# Shaping a minibinder for a MarR family regulator

The target is a DNA-binding MarR family transcriptional regulator from Actinomycetes: MPWRASICAYNHRVSAATDSTSHAIARVARLHRAAAERLLRRAGLHAGQELLMMLLWERGALPQGELIEQLGLDASTVTRMVQRLEQAGFVRRSRSSADRRAVIVEPTAAARALREQVGELWQELERLTLAGLAPEECAELVRLLAAVERNLSGQA

The starting design is a 63-residue minibinder: MDDYIYGSMFIFARLYAEAKSEEDFRAIEELEREFRRIKENPSEEGFRELERKMFELLRRIRQ

In silico complex, binder last:
């Protein structure tokens, strides 16, 4: 017996908003992610490239083999990511003088500016997400999301 | 500190997108708790350690 058939006599007590909560959560999550990815693309980054750049920002120049290992991706995928970032001016490649088979990947000066742009993109995403909401509505949204999170995680 | 918070959010987004098992989600939840603690008393050392753990988990999920 489907739960909707069992709820037929119950429908007067369940609002349409309640029936759509799961859909709203799923749709908002997808839209928020898509907005974040659009902002990253505006800065010149495709999905996944930001994690490669984060490693370089933290660690500096790294052998490409280390990037492959740290990211847990296959070598051809990382090679293409590095090539695209080099074409965009965010990294440069060179050979190690100690081991000519080792390709060293180094962030450029443009990569430092990119780091700041990426930080600003999250602030912009926050403003887009909350646009049109009063400050008290933003606070209420955060509180309600925390409550839903607790319900779904089974902890306080 | 905002840079570290936003960096963490990128890695979390990737972890959630690629997680496959209940064990993966429990591991992410532990990192989420650590993230909340660090935000209450921010330090570069705390965020760097969290970031290391998040990349370790990502590698495990991708294996």
């Amino acid at each position: 017996m489907p739960w909707r058939a069992s709820i037929c006599a119950y429908n007067h007590r369940v609002s349409a908003a309640t029936d759509s909560t799961s859909h709203a959560i799923a749709r908002v999550a997808r839209l928020h992610r898509a907005a974040a990815e659009r902002l990253l693309r505006r800065a010149g980054l495709h999905a996944g490239q930001e994690l490669l750049m984060m490693l370089l920002w933290e660690r500096g120049a790294l052998p490409q083999g280390e990037l492959i290992e740290q990211l847990g991706l296959d070598a051809s995928t990382v090679t293409r990511m590095v090539q695209r970032l080099e074409q965009a001016g965010f990294v440069r490649r060179s050979r190690s003088s100690a081991d000519r088979r080792a390709v060293i990947v180094e962030p450029t000066a443009a990569a430092r500016a990119l780091r700041e742009q990426v930080g600003e993109l999250w602030q912009e995403l926050e403003r887009l997400t909350l646009a049109g909401l009063a400050p008290e509505e933003c606070a209420e949204l955060v509180r309600l999301l925390a409550a839903v999170e607790r319900n779904l995680s089974g902890q306080a | 500190m905002d840079d570290y918070i936003y960096g963490s959010m990128f890695i979390f987004a990737r972890l959630y997108a690629e997680a496959k098992s209940e064990e993966d989600f429990r591991a992410i939840e532990e990192l989420e708790r650590e993230f909340r603690r660090i935000k209450e008393n921010p330090s570069e050392e705390g965020f760097r350690e969290l970031e290391r753990k998040m990349f370790e988990l990502l590698r495990r999920i991708r294996q």

The site is mostly helical. It combines the target's hydrophobic L40, L51, M54, L55, W57, V118, L121 and W122 with charged residues such as E50, E58, R115 and E149, and takes in a loop at G72 and L73. The binder has three helices and meets the site mainly with the first and third.

Every structure here, and every gain, loss or tie, is a computational estimate rather than a measurement. Each trial makes one or more swaps in the reference, the best design so far, and is compared with it.

## 1. Is R62->N likely to make the binder stickier toward the target?

No, it is likely far less sticky. R62, at the end of the binder's third helix, hydrogen-bonds to the backbone of the target's L71 and lies against G72 and L73. Asparagine is shorter and uncharged, so it may fail to reach that backbone, though the variant cannot be placed reliably enough to tell. The starting design remains the reference.

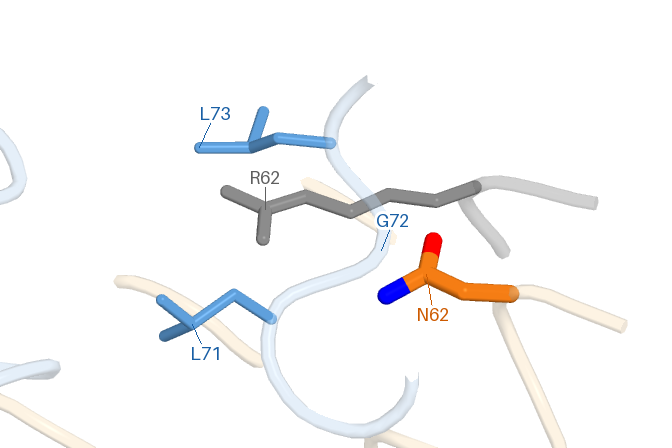
R62->N beside the target's L71, G72 and L73, with the old side chain in gray, the new one in orange and target residues in blue. Each close-up shows one of several predicted models, with close polar atoms joined by dashes; the description keeps to bonds found in a majority of the models.

## 2. Does Y4->R reduce binding to the target?

No, it is predicted to increase it. Y4, early in the first helix, only grazes the target's E58, whereas arginine forms a salt bridge with it. That pairing seems to outweigh the new closeness to the target's R115, another positive charge. R4 joins the reference.

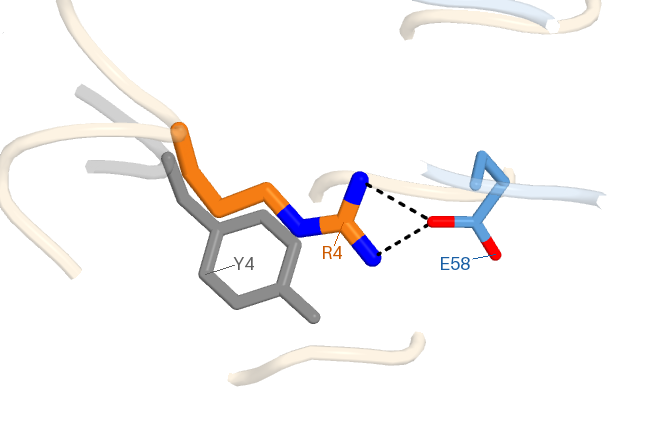
Y4->R beside the target's E58.

## 3. Does E29->R strengthen binding?

No, computed binding stays about the same. In the second helix, E29 brushes the target's S153, while R29 makes a salt bridge with E149. The binder's R36 loses its own bridge to E149, so one arginine may simply replace another. Gains elsewhere, including a bridge from the binder's R14 to the target's E50, do not tip the balance, and the swap is set aside.

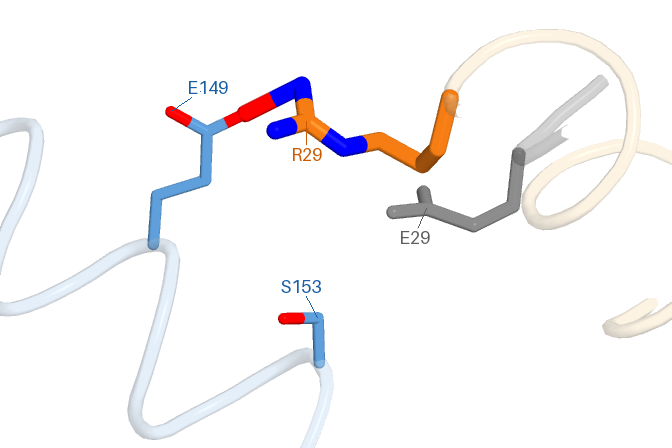
E29->R with the target's E149 and S153.

## 4. Is Y6->F likely to make the binder stickier?

No, stickiness is likely unchanged. Y6, in the first helix, rests against the target's G119 and W122. Without the hydroxyl, the ring settles among A36, L40, V118, L121, W122 and L125. However, the binder's F10 loses touch with the target's V118 and W122, suggesting that the two rings compete for one hydrophobic surface. The reference keeps Y6.

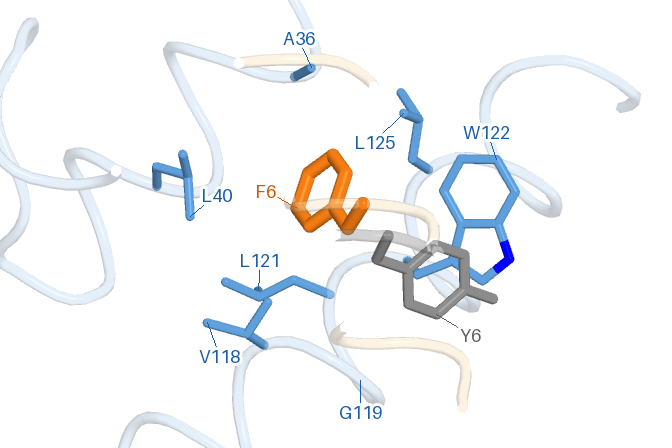
Y6->F among the target's A36, L40, V118, G119, L121, W122 and L125.

## 5. Do Y6->F, L58->K and R62->Q together reduce binding?

Yes, they are predicted to reduce it sharply. The variant has no dependable modelled position, so its contacts are unknown. Y6->F was neutral alone, which casts suspicion on the third-helix swaps. One puts a charge where leucine skimmed the target's L51, and the other removes the arginine bonded to the backbone of L71. Their effects cannot be separated, and none of the swaps is kept.

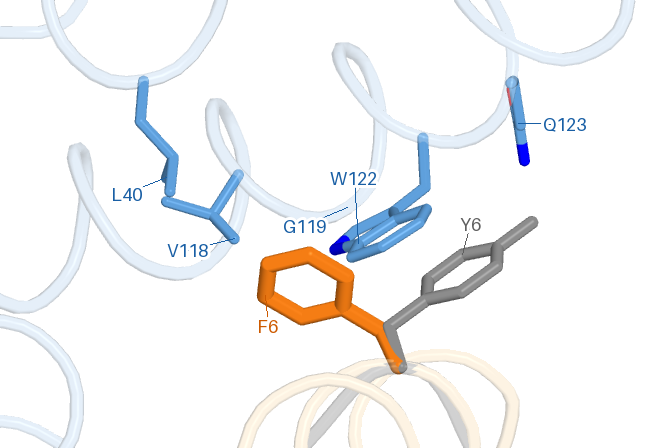
Y6->F, with the variant overlaid on the earlier design's pose, near the target's L40, V118, G119, W122 and Q123.

## 6. Does R14->L strengthen binding?

No, predicted binding gets much weaker. R14, in the first helix, leans on the target's L51, which might seem a good partner for leucine. But the target's acidic E50 is close by, and a purely hydrophobic side chain may suit that setting poorly. The variant's placement is too uncertain to confirm this, and the reference stands.

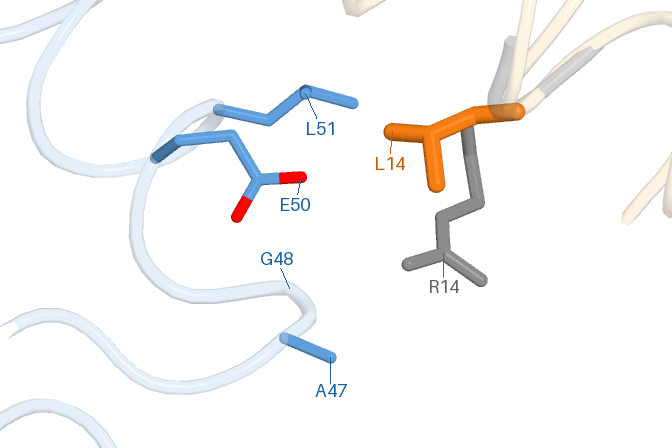
R14->L, with the variant overlaid on the earlier design's pose, near the target's A47, G48, E50 and L51.

## 7. Is R14->H likely to make the binder stickier?

Yes, likely stickier. Histidine keeps arginine's contact with the target's L51 and adds a hydrogen bond to E50. Taken with the leucine result, this suggests that the position needs both a surface for packing and a polar group, which histidine supplies in one compact ring. H14 is carried forward.

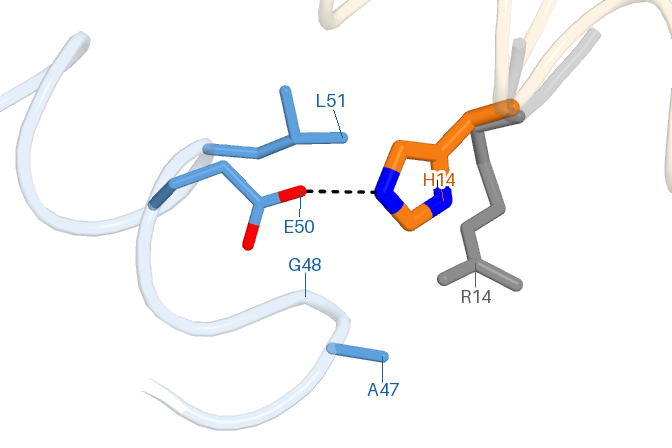
R14->H near the target's A47, G48, E50 and L51.

## 8. Do D3->E, G7->F and E29->R together reduce binding?

No, they are expected to increase it. G7, in the first helix, hardly reaches the target's M54, while F7 fits against M54, W57, R115 and V118. E3 preserves aspartate's salt bridge to the target's R115 and also lies against that side chain. R29 only brushes the target's S153, and the binder's R36 again loses its bridge to E149.

Filling the space beside glycine with a ring is a plausible source of the gain, but no variant isolates it. All three swaps enter the reference.

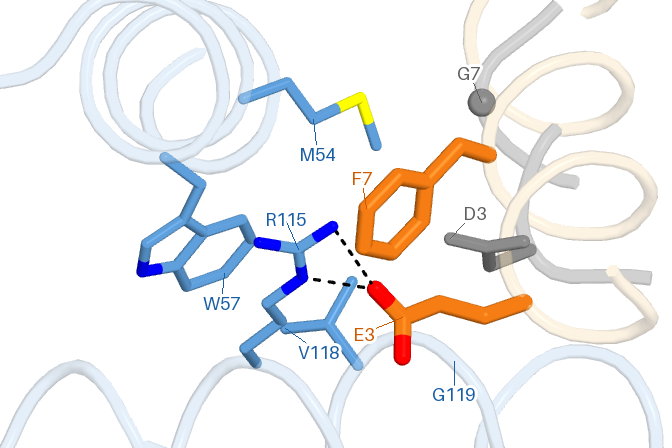
G7->F and D3->E with the target's M54, W57, R115, V118 and G119.

## 9. Do Y6->G, Y16->F and E51->I together strengthen binding?

Yes, they strengthen modelled binding. Glycine gives up most of Y6's contact with the target's G119 and W122, along with its hydrogen bond to Q123. Position 16, also in the first helix, makes no lasting contact either way. In the third helix, I51 nestles against the target's E58, where E51 had put two negative charges close together.

The binder's R48 loses its salt bridge to E58, while R4 gains packing there and E3 reaches the target's G119. Less repulsion and a less crowded first helix could both help, though the credit cannot be divided. All three swaps are kept.

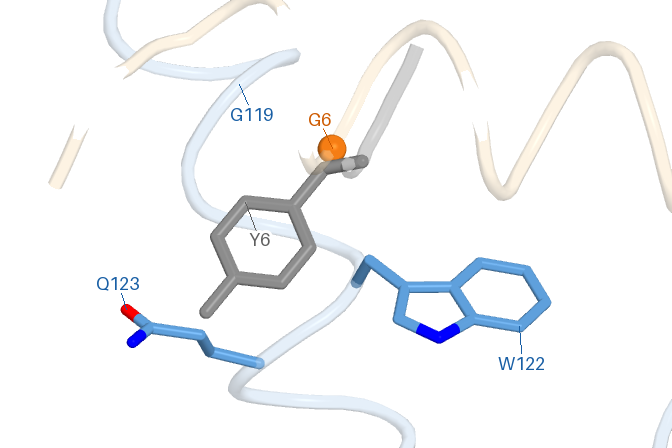
Y6->G beside the target's G119, W122 and Q123.

## 10. Is M9->N likely to make the binder stickier?

No, it is likely about as sticky as before. Methionine and asparagine both touch the target's W122 from the first helix. Since a smaller, polar residue does as well, this contact probably depends little on hydrophobic bulk. M9 stays.

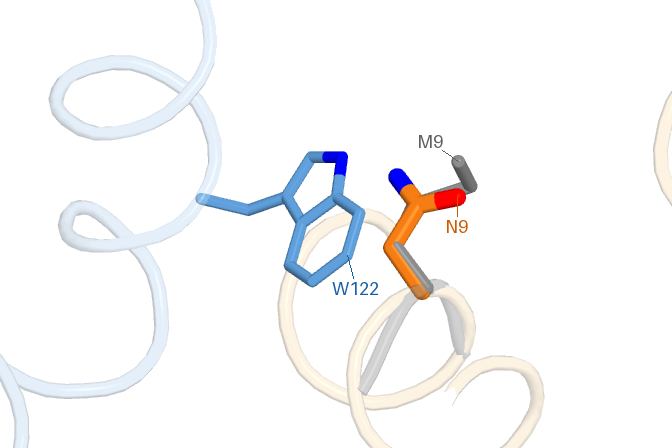
M9->N against the target's W122.

## 11. Do A13->L, F35->L and M54->Q together reduce binding?

No, predicted binding holds. A13, in the first helix, touches the target's W122, and leucine keeps that contact while extending to H32. The binder's positions 35 and 54, in the second and third helices, have no persistent contact with the target before or after. The added reach brings no net gain in this combination, so the reference is unchanged.

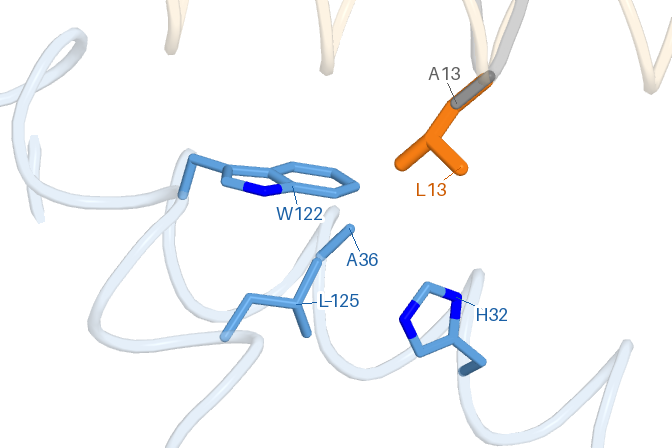
A13->L near the target's H32, A36, W122 and L125.

## 12. Does R59->K strengthen binding?

No, computed binding stays about level. In the reference, R59 of the third helix lies against the target's E69. Lysine does the same and adds a salt bridge. The bridge may be worth little because water competes for charges at the edge of an interface. R59 is retained.

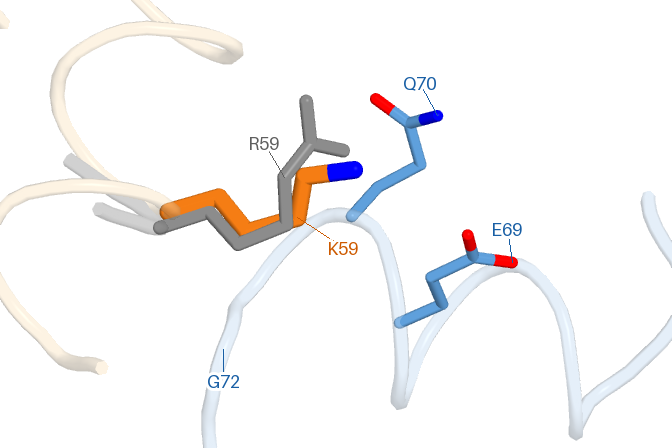
R59->K near the target's E69, Q70 and G72.

## 13. Are M1->Y, F10->M and I11->F together likely to make the binder stickier?

No, likely less sticky. Position 1, at the binder's tip, stays clear of the target. In the first helix, F10 touches the target's L40, M54, L121 and W122; methionine keeps M54 and L121 and picks up V118, but loses L40 and W122. F11 keeps isoleucine's contact with the target's L51 but loses M54, and the binder's A13 parts from W122.

The replacements are still hydrophobic, so poorer shape is a likely explanation, though neither can be blamed alone. The swaps are dropped.

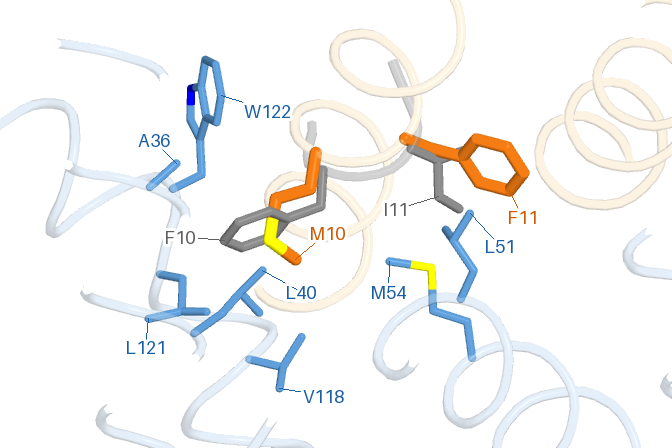
F10->M and I11->F among the target's A36, L40, L51, M54, V118, L121 and W122.

## 14. Does D2->R reduce binding?

No, binding is expected to hold. D2, just before the first helix, has no stable partner on the target, while arginine forms a salt bridge with E120. A bridge from an exposed chain end may barely repay the cost of ordering a long side chain. The reference keeps D2.

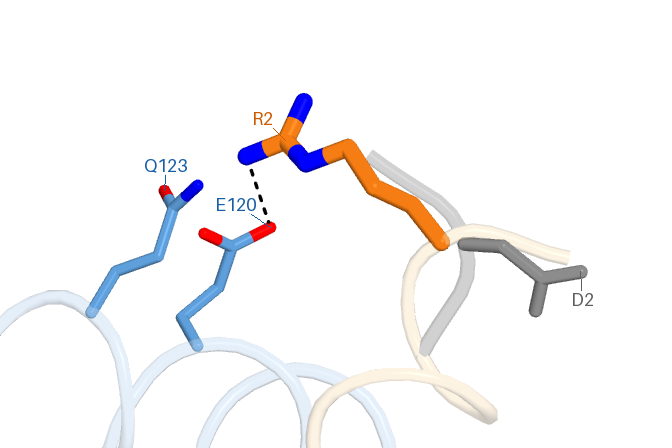
D2->R near the target's E120 and Q123.

## 15. Does F7->Y strengthen binding?

No, predicted binding gets weaker. F7 sits among the target's M54, W57, R115, V118 and G119. Tyrosine stays with M54 and W57 and hydrogen-bonds to E58, but leaves R115, V118 and G119. The hydroxyl seems to draw the ring away from one side of its pocket, costing more than the new bond returns. F7 stays.

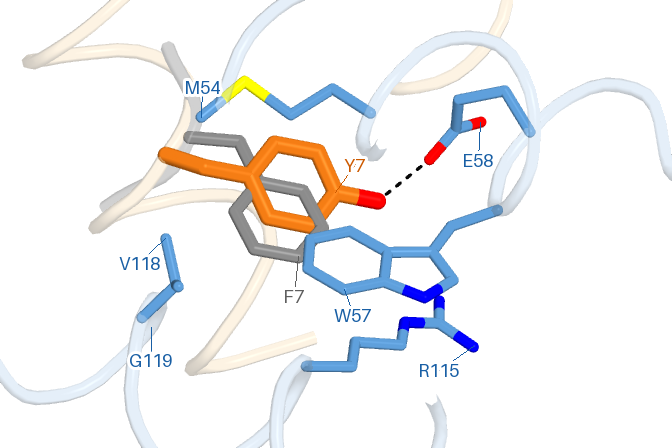
F7->Y among the target's M54, W57, E58, R115, V118 and G119.

## 16. Are G6->A, F10->L and R62->Q together likely to make the binder stickier?

No, likely much less sticky. Alanine makes firmer contact with the target's G119 than glycine does, but L10 retains only M54, losing L40, L121 and W122. Q62 still touches the target's G72, yet loses L73 and the hydrogen bond to the backbone of L71. Loosening both the first and third helices could explain the size of the drop, although the swaps are not tested separately. None is kept.

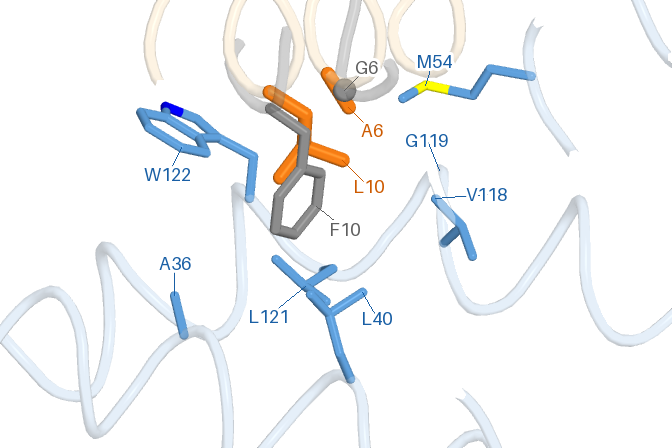
F10->L and G6->A among the target's A36, L40, M54, V118, G119, L121 and W122.

## What this target wants from a binder

The best design overall comes from trial 9 and carries D3->E, Y4->R, Y6->G, G7->F, R14->H, Y16->F, E29->R and E51->I. It is predicted to bind far better than the start, with a confidently modelled interface.

Its sequence is: MDERIGFSMFIFAHLFAEAKSEEDFRAIRELEREFRRIKENPSEEGFRELIRKMFELLRRIRQ

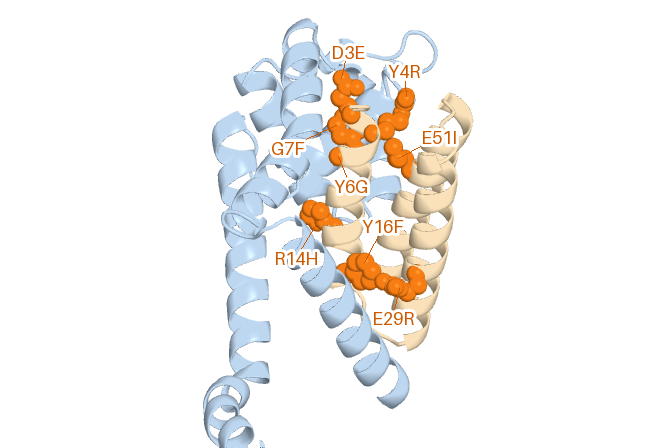
The whole final complex, with the target in pale blue, the binder in pale orange and side chains that differ from the start as orange spheres.

The predictions favor a closely fitted hydrophobic face on the binder's first helix. F7 lies against the target's M54, W57 and V118, F10 spans L40, M54, L121 and W122, and I11 covers L51 and M54. With these in place, the binder's position 6 can be as small as glycine. On the third helix, F55 adds contact with the target's L51 and L55.

Around that face, they favor specific polar partners: R4 for the target's E58, H14 for E50 and L51, and R62 for the backbone of L71. The best design also has an uncharged residue at position 51, facing the target's E58, and an R29 that bridges to E149 in the final model, although E29->R alone is neutral.

They argue against tyrosine at binder position 7, leucine at 14 and shorter, neutral amides at 62. Both variants that replace F10 also fare worse, though each carries other swaps. Position 9 tolerates a polar residue, and extra salt bridges from positions 2 and 59 bring no predicted gain.